# Mutating a minibinder against a Ktedonobacterales type 11 methyltransferase

The surface covered by the binder ran from the helices near the target's N-terminus, across a group of loops and neighboring helices, to a patch in its C-terminal portion. It mixed hydrophobic side chains with polar and charged ones. The target was a type 11 methyltransferase from Ktedonobacterales, possibly one domain of a longer protein, and the binder was a three-helix miniprotein of 72 residues. All structures and outcomes were computed, and none was confirmed by experiment.

Target sequence: MSDIANQQYLLGNQYQNAEKLNVRIQLHQRFSQNKYDWHRWIFDHLAFTPGAKVLELGCGPAHLWQRNLDRLPSDSSITLSDFSAGMLDEARQTLAKSSYPFTFQVIDAQAIPLPDQSLDMVIANHMLYHVPDRQKALAEIQRVLKPTGRFYAATNGRDNLKEIRELFHQVAGNYLWGEQGQLSFHLEMGEEELRQHFASVEVIRNEDQLVVTEAEPLIDYILSGSAGKDLTDEQKATLAEIIERQIATQGAVRIQKVAGLFVVHG

Starting binder sequence: MDEFFALEDLEDAIELLKKFLKIFEDGKREELYKELAALYDQAEGFKKHGSYNFMFMLSLFKRIGRVLRKHQ

In silico complex, binder last:
Amino acid sequence: MSDIANQQYLLGNQYQNAEKLNVRIQLHQRFSQNKYDWHRWIFDHLAFTPGAKVLELGCGPAHLWQRNLDRLPSDSSITLSDFSAGMLDEARQTLAKSSYPFTFQVIDAQAIPLPDQSLDMVIANHMLYHVPDRQKALAEIQRVLKPTGRFYAATNGRDNLKEIRELFHQVAGNYLWGEQGQLSFHLEMGEEELRQHFASVEVIRNEDQLVVTEAEPLIDYILSGSAGKDLTDEQKATLAEIIERQIATQGAVRIQKVAGLFVVHG
Amino acid sequence: MDEFFALEDLEDAIELLKKFLKIFEDGKREELYKELAALYDQAEGFKKHGSYNFMFMLSLFKRIGRVLRKHQ
């Protein structure tokens, strides 16, 4: 009880740290032109065969499956995996109301504990750029896939959100997301990397843009990170002026969103 | 997906968890400390293995909040 004021203060601090994520969600929710759910879009492209044995690597909170509970394949054996047991607890919670017999397993993509040629489908969405030894993970994915199996991997394109990066650079002279403002595995270089392991690599692009018609949400987005918080008052004022001018003269600040899905076999 | 901030968000969560663990290190709130320590260990593991993205960070911050409210 002597700590109750400290707990309330810490809950307030936790909410402050979470607010930066909400700012980023709001920018996308308000100004994305494409309203079709990303996980439903990915799922549209997954080609389940009867009785498919399916593994997802890096499943996170299992939103891919949560968003598609209405159309799960009735005969498939689906294993959801992440290297984090805590993330699998979240995935179980996400899917708790479903009676679908998902299997959950802690798996490091660099050492998949499954037999050669045992899987019809492997899914690795938004996780390959996190793998310390990606070549080892790709070799493991190739190893566990049947000759007829398919590998699916979603990621962002090189130029995703580049107009925000350019705007920040114009004001600050450095980069909002550092010099490595791109993921280590993106659509453009990822295709070449996948072809080192697989004979057939197809890229299906999902094109979208943010059409930002109000200055404050974009300013808040930029200021929500450490680089943006380091701007001087003069730099913040210049940022606002540039954004407001673009909206006034062009109707919006237009920001490309580039993402896609690799469909891989052979 | 808005993956560009993911590393700094993870680092912020780790620093937040460190502050909480220091406040409760006296043992008076053992179950709260254990749950916060588990979240801290997970966050450090994610940083070491490079497994963090926007949706993970949203989940992590929500879980920290749930733990704090559970032990109010």

Each trial mutated the current lead, meaning the best binder design so far, and was compared with it. The starting design was the first lead.

## Trial 1: Asp9Glu and Phe46Leu

Binder Asp9, in helix 1, formed salt bridges with target Lys20 and Arg24, while binder Phe46, in helix 2, rested against target Ser84. The double variant showed poorer predicted binding and was set aside. It could not be placed reliably on the target, so its contacts offered no explanation, and neither mutation could be blamed alone.

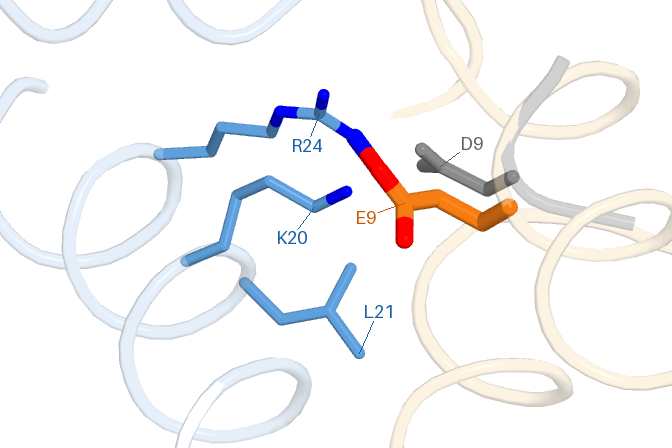
Binder Asp9Glu is shown with the old side chain in gray, the new one in orange, and target Lys20, Leu21 and Arg24 in blue. Only one of the repeated predictions is pictured each time, with dashes for its possible hydrogen bonds; only those that persist from model to model count as bonds in the text.

## Trial 2: Arg29Leu

Binder Arg29, in the loop after helix 1, hydrogen-bonded to target Gln7. With Arg29Leu, predicted binding was roughly preserved, and the current lead stayed. Leucine only grazed Gln7, as its side chain cannot form hydrogen bonds, which suggested that the original bond contributed little.

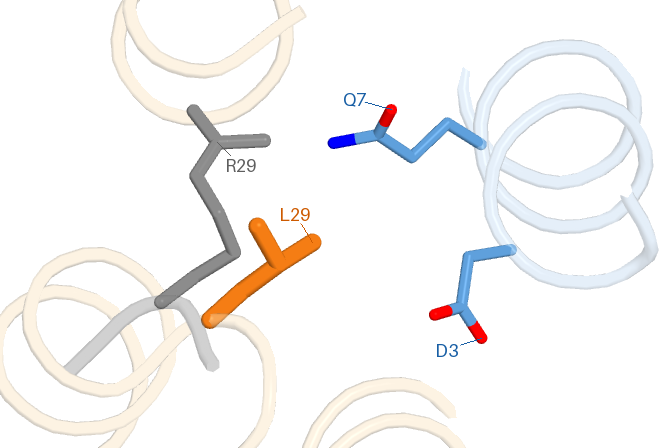
Binder Arg29Leu is shown with target Asp3 and Gln7.

## Trial 3: Phe56Lys

Binder Phe56, in helix 3, lay against target Met87. Benchmarked against the current lead, Phe56Lys ranked far higher for predicted binding and was carried forward.

Lysine kept the Met87 contact, reached target Gly60 and formed a salt bridge with target Asp82. It probably suited this site because its methylene groups could still pack against methionine while its charged tip paired with an acid. Elsewhere, binder Tyr52 and Arg63 gained hydrogen bonds to target His130 and the Gly86 backbone, respectively, while binder His71 lost its backbone bond to target Gln7.

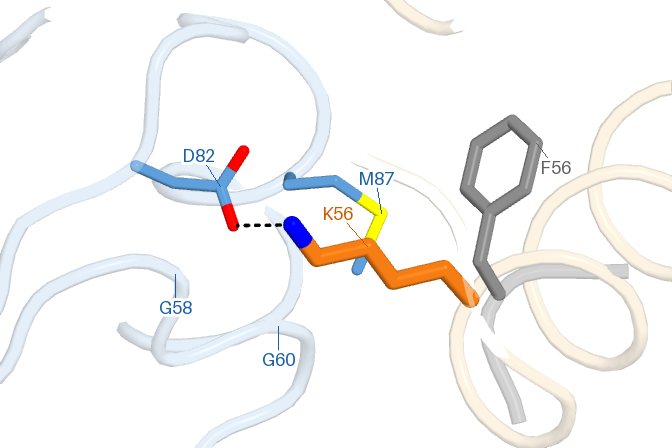
Binder Phe56Lys is shown with target Gly58, Gly60, Asp82 and Met87.

## Trial 4: Met57Leu

Binder Met57, in helix 3, made only glancing contact with target Leu21. The Met57Leu variant showed essentially unchanged predicted binding and was not kept. Leucine was just as peripheral, so exchanging one hydrophobic side chain for another probably altered little at the interface.

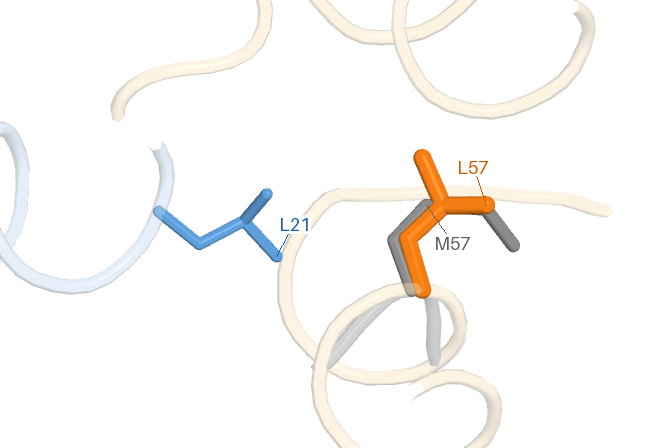
Binder Met57Leu is shown with target Leu21.

## Trial 5: Glu8Phe and Arg63Lys

In binder helix 1, Glu8 touched target Gly225 and hydrogen-bonded to the backbone of target Ser226. In binder helix 3, Arg63 bonded to the backbone of target Gly86 and lay against target Glu90. In the double mutant, predicted binding was greatly diminished, and the current lead stayed.

Binder Lys63 kept both contacts and formed a salt bridge with target Glu90, although binder Arg66 lost its own bridge to that residue. Binder Phe8 scarcely reached target Ser226, and binder Met1 lost its backbone bond to target Asn156. Losing the Ser226 hydrogen bond was a plausible cause, but the two mutations were not tested separately.

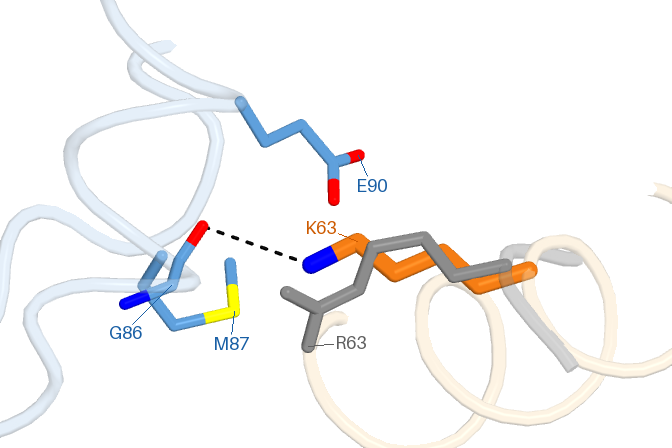
Binder Arg63Lys is shown with target Gly86, Met87 and Glu90.

## Trial 6: Leu32Ser

Binder Leu32, in helix 2, only brushed target Gln7. Against the current lead, Leu32Ser ranked far lower for predicted binding and was dropped.

Serine made no consistent target contact. Binder Leu68 lost its backbone bond to target Gln7, and binder Arg66 its salt bridge with target Glu90. Leucine may have supported the binder's own helical packing, which a small polar residue could loosen enough to shift helix 3.

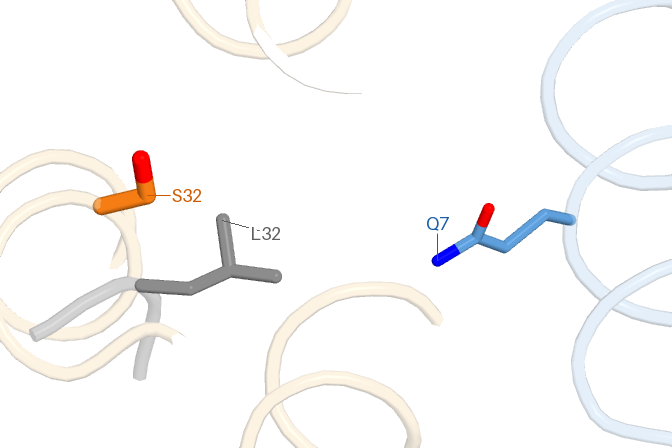
Binder Leu32Ser is shown with target Gln7.

## Trial 7: Asp12Tyr and Asn53Gln

Binder Asp12, in helix 1, formed a salt bridge with target Lys20. Binder Asn53, in the loop before helix 3, hydrogen-bonded to the backbone of target His126. The double variant showed much poorer predicted binding and was discarded. No dependable model of the complex emerged. Removing the charge or lengthening the amide side chain might each have been costly, but the cause remained unresolved.

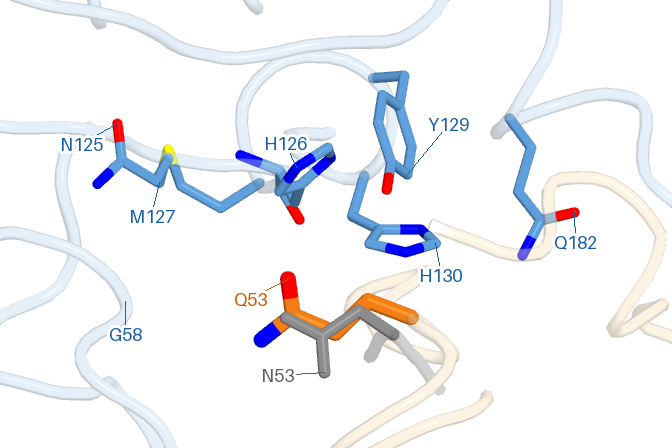
Binder Asn53Gln is shown with target residues including Asn125, His126, Met127, Tyr129 and His130.

## Trial 8: Phe20Ala

Binder Phe20, in helix 1, leaned on target Leu10. With Phe20Ala, predicted binding was enhanced, and the variant became the current lead.

Alanine still touched target Leu10. Binder His71 regained its backbone bond to target Gln7, while binder Leu58 lost contact with target Ile25. Binder Ile23, Phe24 and Leu68 also gathered around Leu10, so removing the ring may have relieved crowding and let the helices settle.

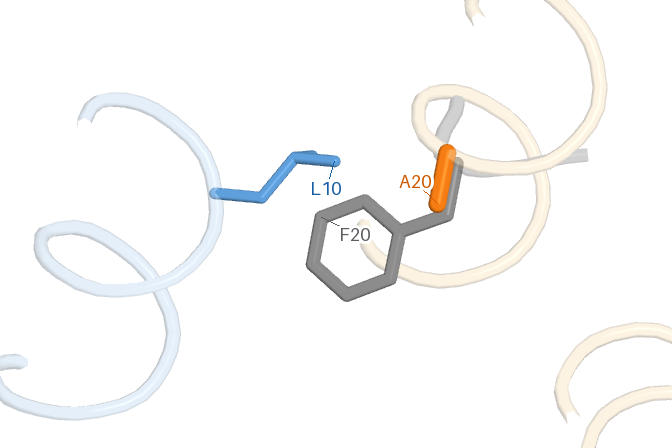
Binder Phe20Ala is shown with target Leu10.

## Trial 9: Ser59Val

Binder Ser59, in helix 3, contacted target Met87. Ser59Val ranked about equally with the current lead for predicted binding and was not adopted. Valine touched target Pro61 and Glu90 as well as Met87. The broader contact brought no clear benefit, perhaps because β-branched residues fit helices less comfortably.

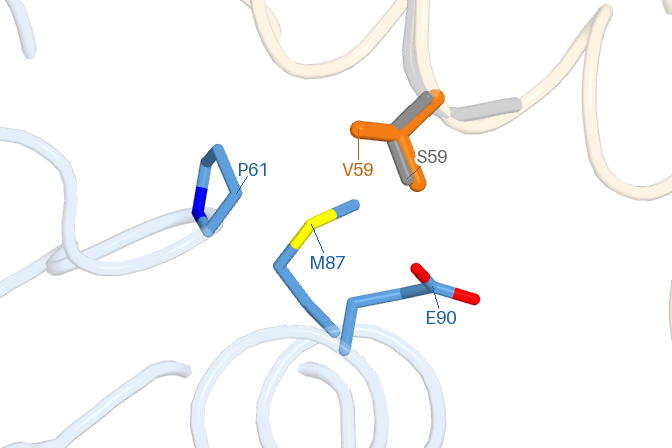
Binder Ser59Val is shown with target Pro61, Met87 and Glu90.

## Trial 10: Asp2Pro

Asp2, in the binder's N-terminal loop, nestled against target His28 and Tyr221 and hydrogen-bonded to both. The Asp2Pro variant showed poorer predicted binding and was dropped.

Proline touched target Arg24 instead, and binder Met1 lost its backbone bond to target Asn156. Proline has no side-chain hydrogen-bond acceptor and restricts the backbone, so it probably both removed a polar anchor and displaced its neighbor.

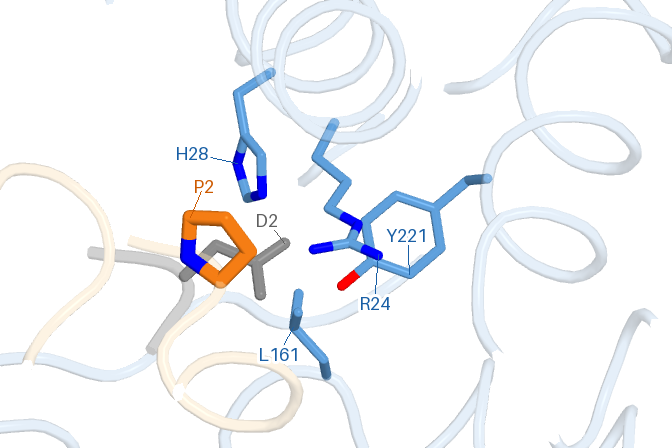
Binder Asp2Pro is shown with target Arg24, His28, Leu161 and Tyr221.

## Trial 11: Gln72His

Gln72, the binder's C-terminal residue, skimmed target Gln7 and Leu11. With Gln72His, predicted binding was largely preserved, and the current lead stayed. Histidine settled against target Gln7, while binder Glu3 lost a hydrogen bond to target Tyr129. These changes may have offset each other, or contact at the chain end may have mattered little.

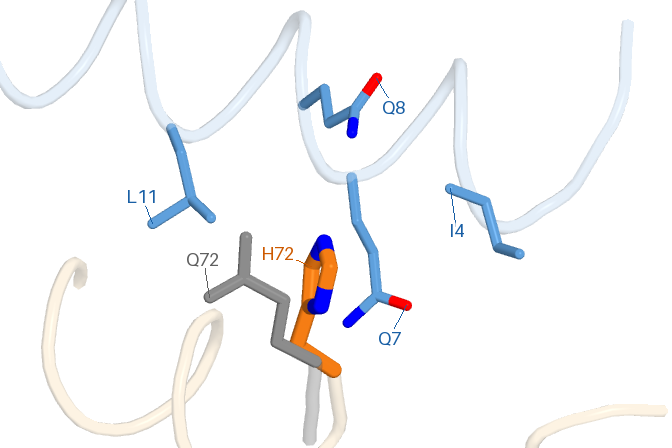
Binder Gln72His is shown with target Ile4, Gln7, Gln8 and Leu11.

## Trial 12: Glu3Asp and Gln42Glu

Binder Glu3, in the N-terminal loop, touched and hydrogen-bonded to target Tyr129. Binder Gln42, in helix 2, sat at the fringe of target Ser84, Gly86 and Met87. Against the current lead, the double variant ranked higher for predicted binding, and both mutations were carried forward.

Binder Asp3 retained the Tyr129 contacts. Binder Glu42 now met target Ser84, hydrogen-bonding to it and to the backbone of target Met87. A carboxylate readily accepts bonds from hydroxyl and backbone NH groups, which could explain the gain, although neither mutation's share was isolated.

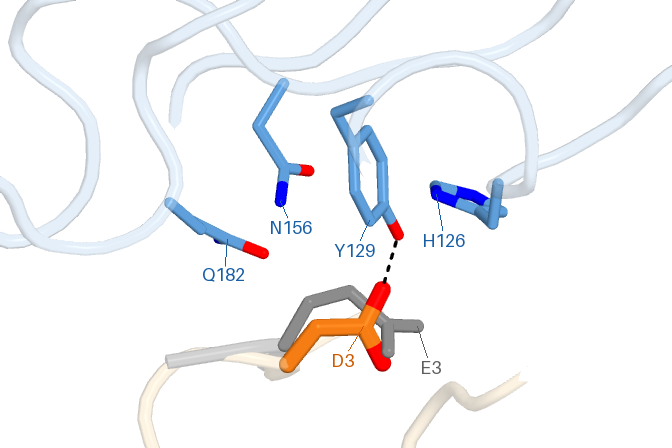
Binder Glu3Asp is shown with target His126, Tyr129, Asn156 and Gln182.

## Trial 13: Phe46Met

Binder Phe46, in helix 2, now covered target Ser84 and Met87. The Phe46Met variant showed about the same predicted binding and was not kept. Methionine hardly reached Met87, but binder Glu42 gained contact with target Gly86, and binder Ser51 hydrogen-bonded to target Asp82. These gains may have compensated for the missing ring.

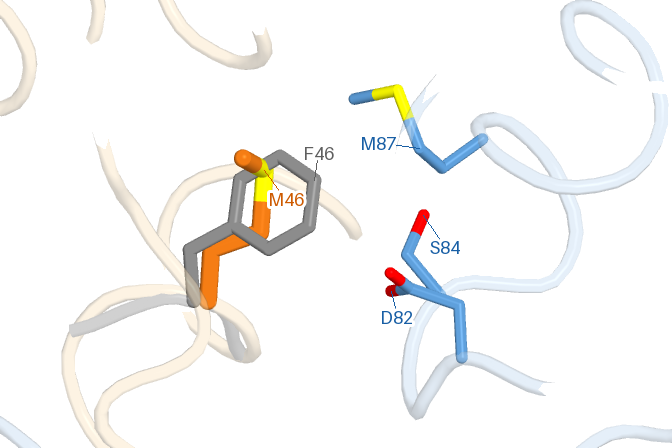
Binder Phe46Met is shown with target Asp82, Ser84 and Met87.

## Trial 14: Phe4Glu and Phe54Val

Binder Phe4, in the N-terminal loop, lay against target Asn160, Leu161 and Trp177. Binder Phe54, in helix 3, covered target Leu21, Arg24 and Ile25. In the double mutant, predicted binding was roughly preserved, and the current lead stayed.

Binder Glu4 touched target Trp177 and Leu183 and hydrogen-bonded to the backbone of target Gln182, while binder Val54 only grazed target Leu21. Neither ring appeared essential, though opposing effects could have cancelled.

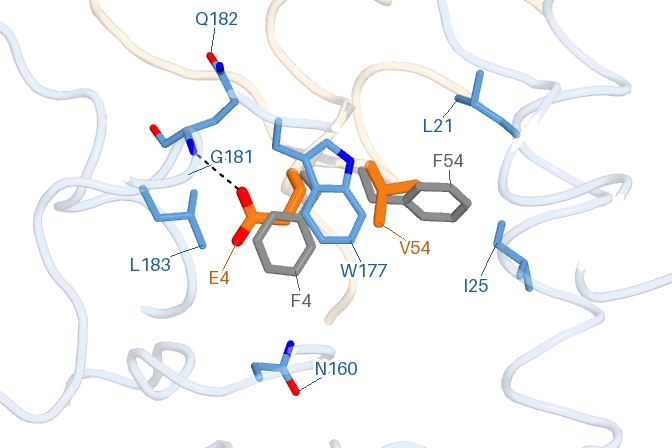
Binder Phe4Glu and Phe54Val are shown with target residues including Leu21, Ile25, Trp177, Gln182 and Leu183.

## Trial 15: Phe4Thr

Binder Phe4, still against target Asn160, Leu161 and Trp177, was next mutated alone. Phe4Thr ranked about level with the current lead for predicted binding and was not adopted. Threonine stayed against target Trp177 and hydrogen-bonded to it and to target Tyr221. Polar bonds apparently could stand in for some of the aromatic packing here.

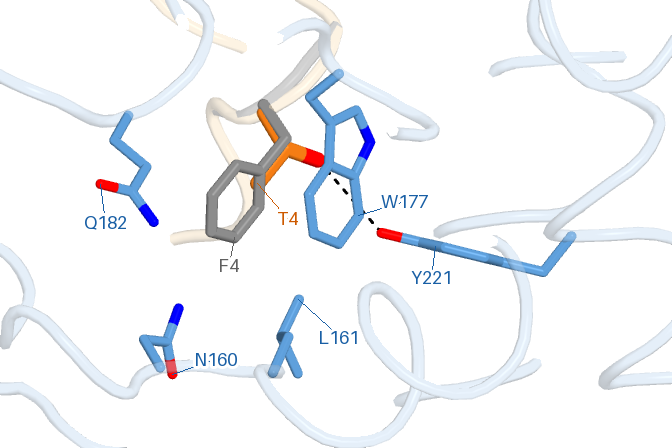
Binder Phe4Thr is shown with target Asn160, Leu161, Trp177, Gln182 and Tyr221.

## Trial 16: Glu8Asp and Phe61Trp

Binder Glu8, in helix 1, hydrogen-bonded to the backbone of target Ser226. Binder Phe61, in helix 3, touched target Asn17 and Leu21 and bonded through its backbone to target Gln14. The double variant showed essentially unchanged predicted binding and was not kept.

Binder Asp8 bonded to both the backbone and side chain of target Ser226. Binder Trp61 kept its backbone bond and lay against target Gln14 and Asn17, leaving Leu21. Both mutations conserved the chemistry and the existing hydrogen bonds, which likely explained the tie.

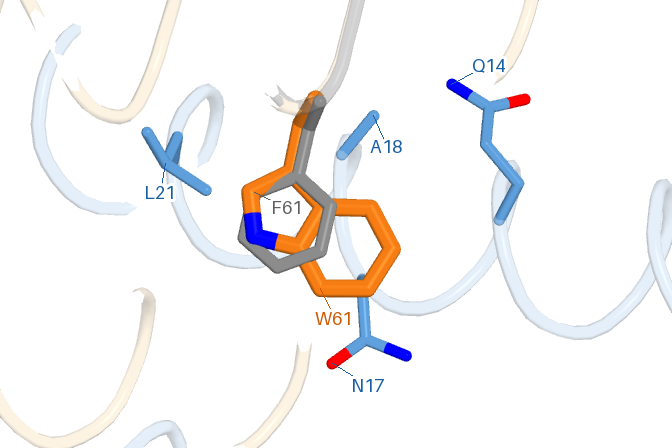
Binder Phe61Trp is shown with target Gln14, Asn17, Ala18 and Leu21.

## Trial 17: Phe54Met

Binder Phe54, in helix 3, spanned target Leu21, Arg24 and Ile25. With Phe54Met, predicted binding was roughly preserved, and the current lead stayed. Methionine kept only the Ile25 contact, and binder Met55 lost touch with target Pro61. As with valine, the result suggested that extensive packing from this position was dispensable.

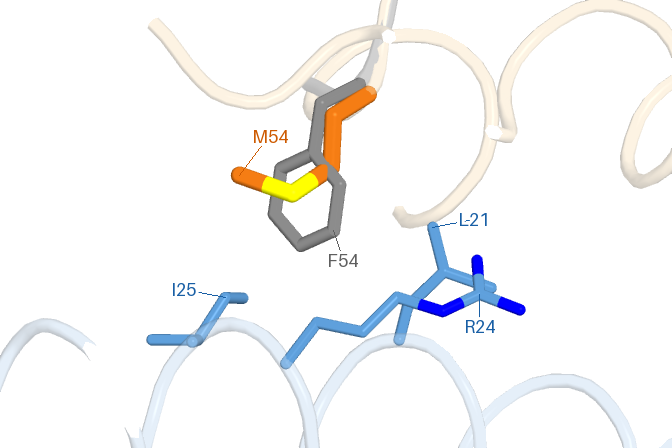
Binder Phe54Met is shown with target Leu21, Arg24 and Ile25.

## The resulting design

The best design overall came from trial 12 and carried Glu3Asp, Phe20Ala, Gln42Glu and Phe56Lys. It ranked far above the start for predicted binding, and its interface was modelled with confidence.

Final binder sequence: MDDFFALEDLEDAIELLKKALKIFEDGKREELYKELAALYDEAEGFKKHGSYNFMKMLSLFKRIGRVLRKHQ

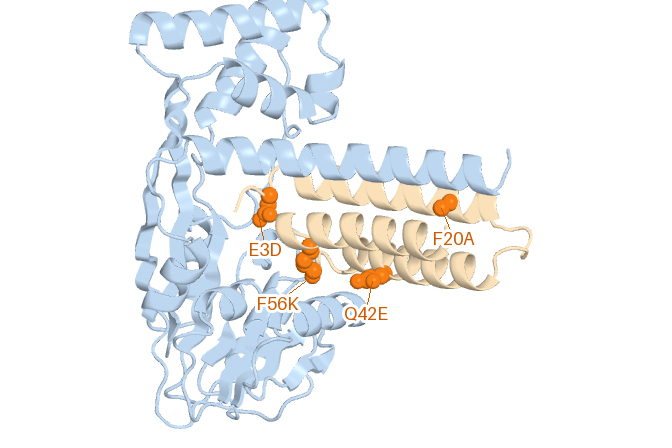
The whole final complex is shown with the target in pale blue, the binder in pale orange, and side chains that differ from the start as orange spheres.

## What the predictions favored against this target

The clearest preference was for lysine at binder position 56, where it could pair with target Asp82 while lying against target Met87. The predictions also favored alanine over phenylalanine at binder position 20, facing target Leu10, and aspartate over proline at binder position 2, bonded to target His28 and Tyr221. Binder Asp3 and Glu42 were favored as a pair, offering carboxylates to target Tyr129 and to target Ser84 and Met87, respectively.

Less direct evidence, from double mutants, supported acids at binder positions 8, 9 and 12, facing target Ser226, Arg24 and Lys20, along with binder Asn53 and Arg63. Binder Phe5, Leu16, Ile23, Phe24 and Leu68 supplied hydrophobic contacts in the models but were never varied. Binder positions 4, 29, 46, 54, 57, 59 and 72 each tolerated a single mutation without a predicted gain, even when it added contacts.

The predictions argued against proline at binder position 2, and against the combinations Asp9Glu with Phe46Leu, Glu8Phe with Arg63Lys, and Asp12Tyr with Asn53Gln. They also strongly favored hydrophobic leucine over serine at binder position 32, which made little target contact but may have held the binding surface in shape.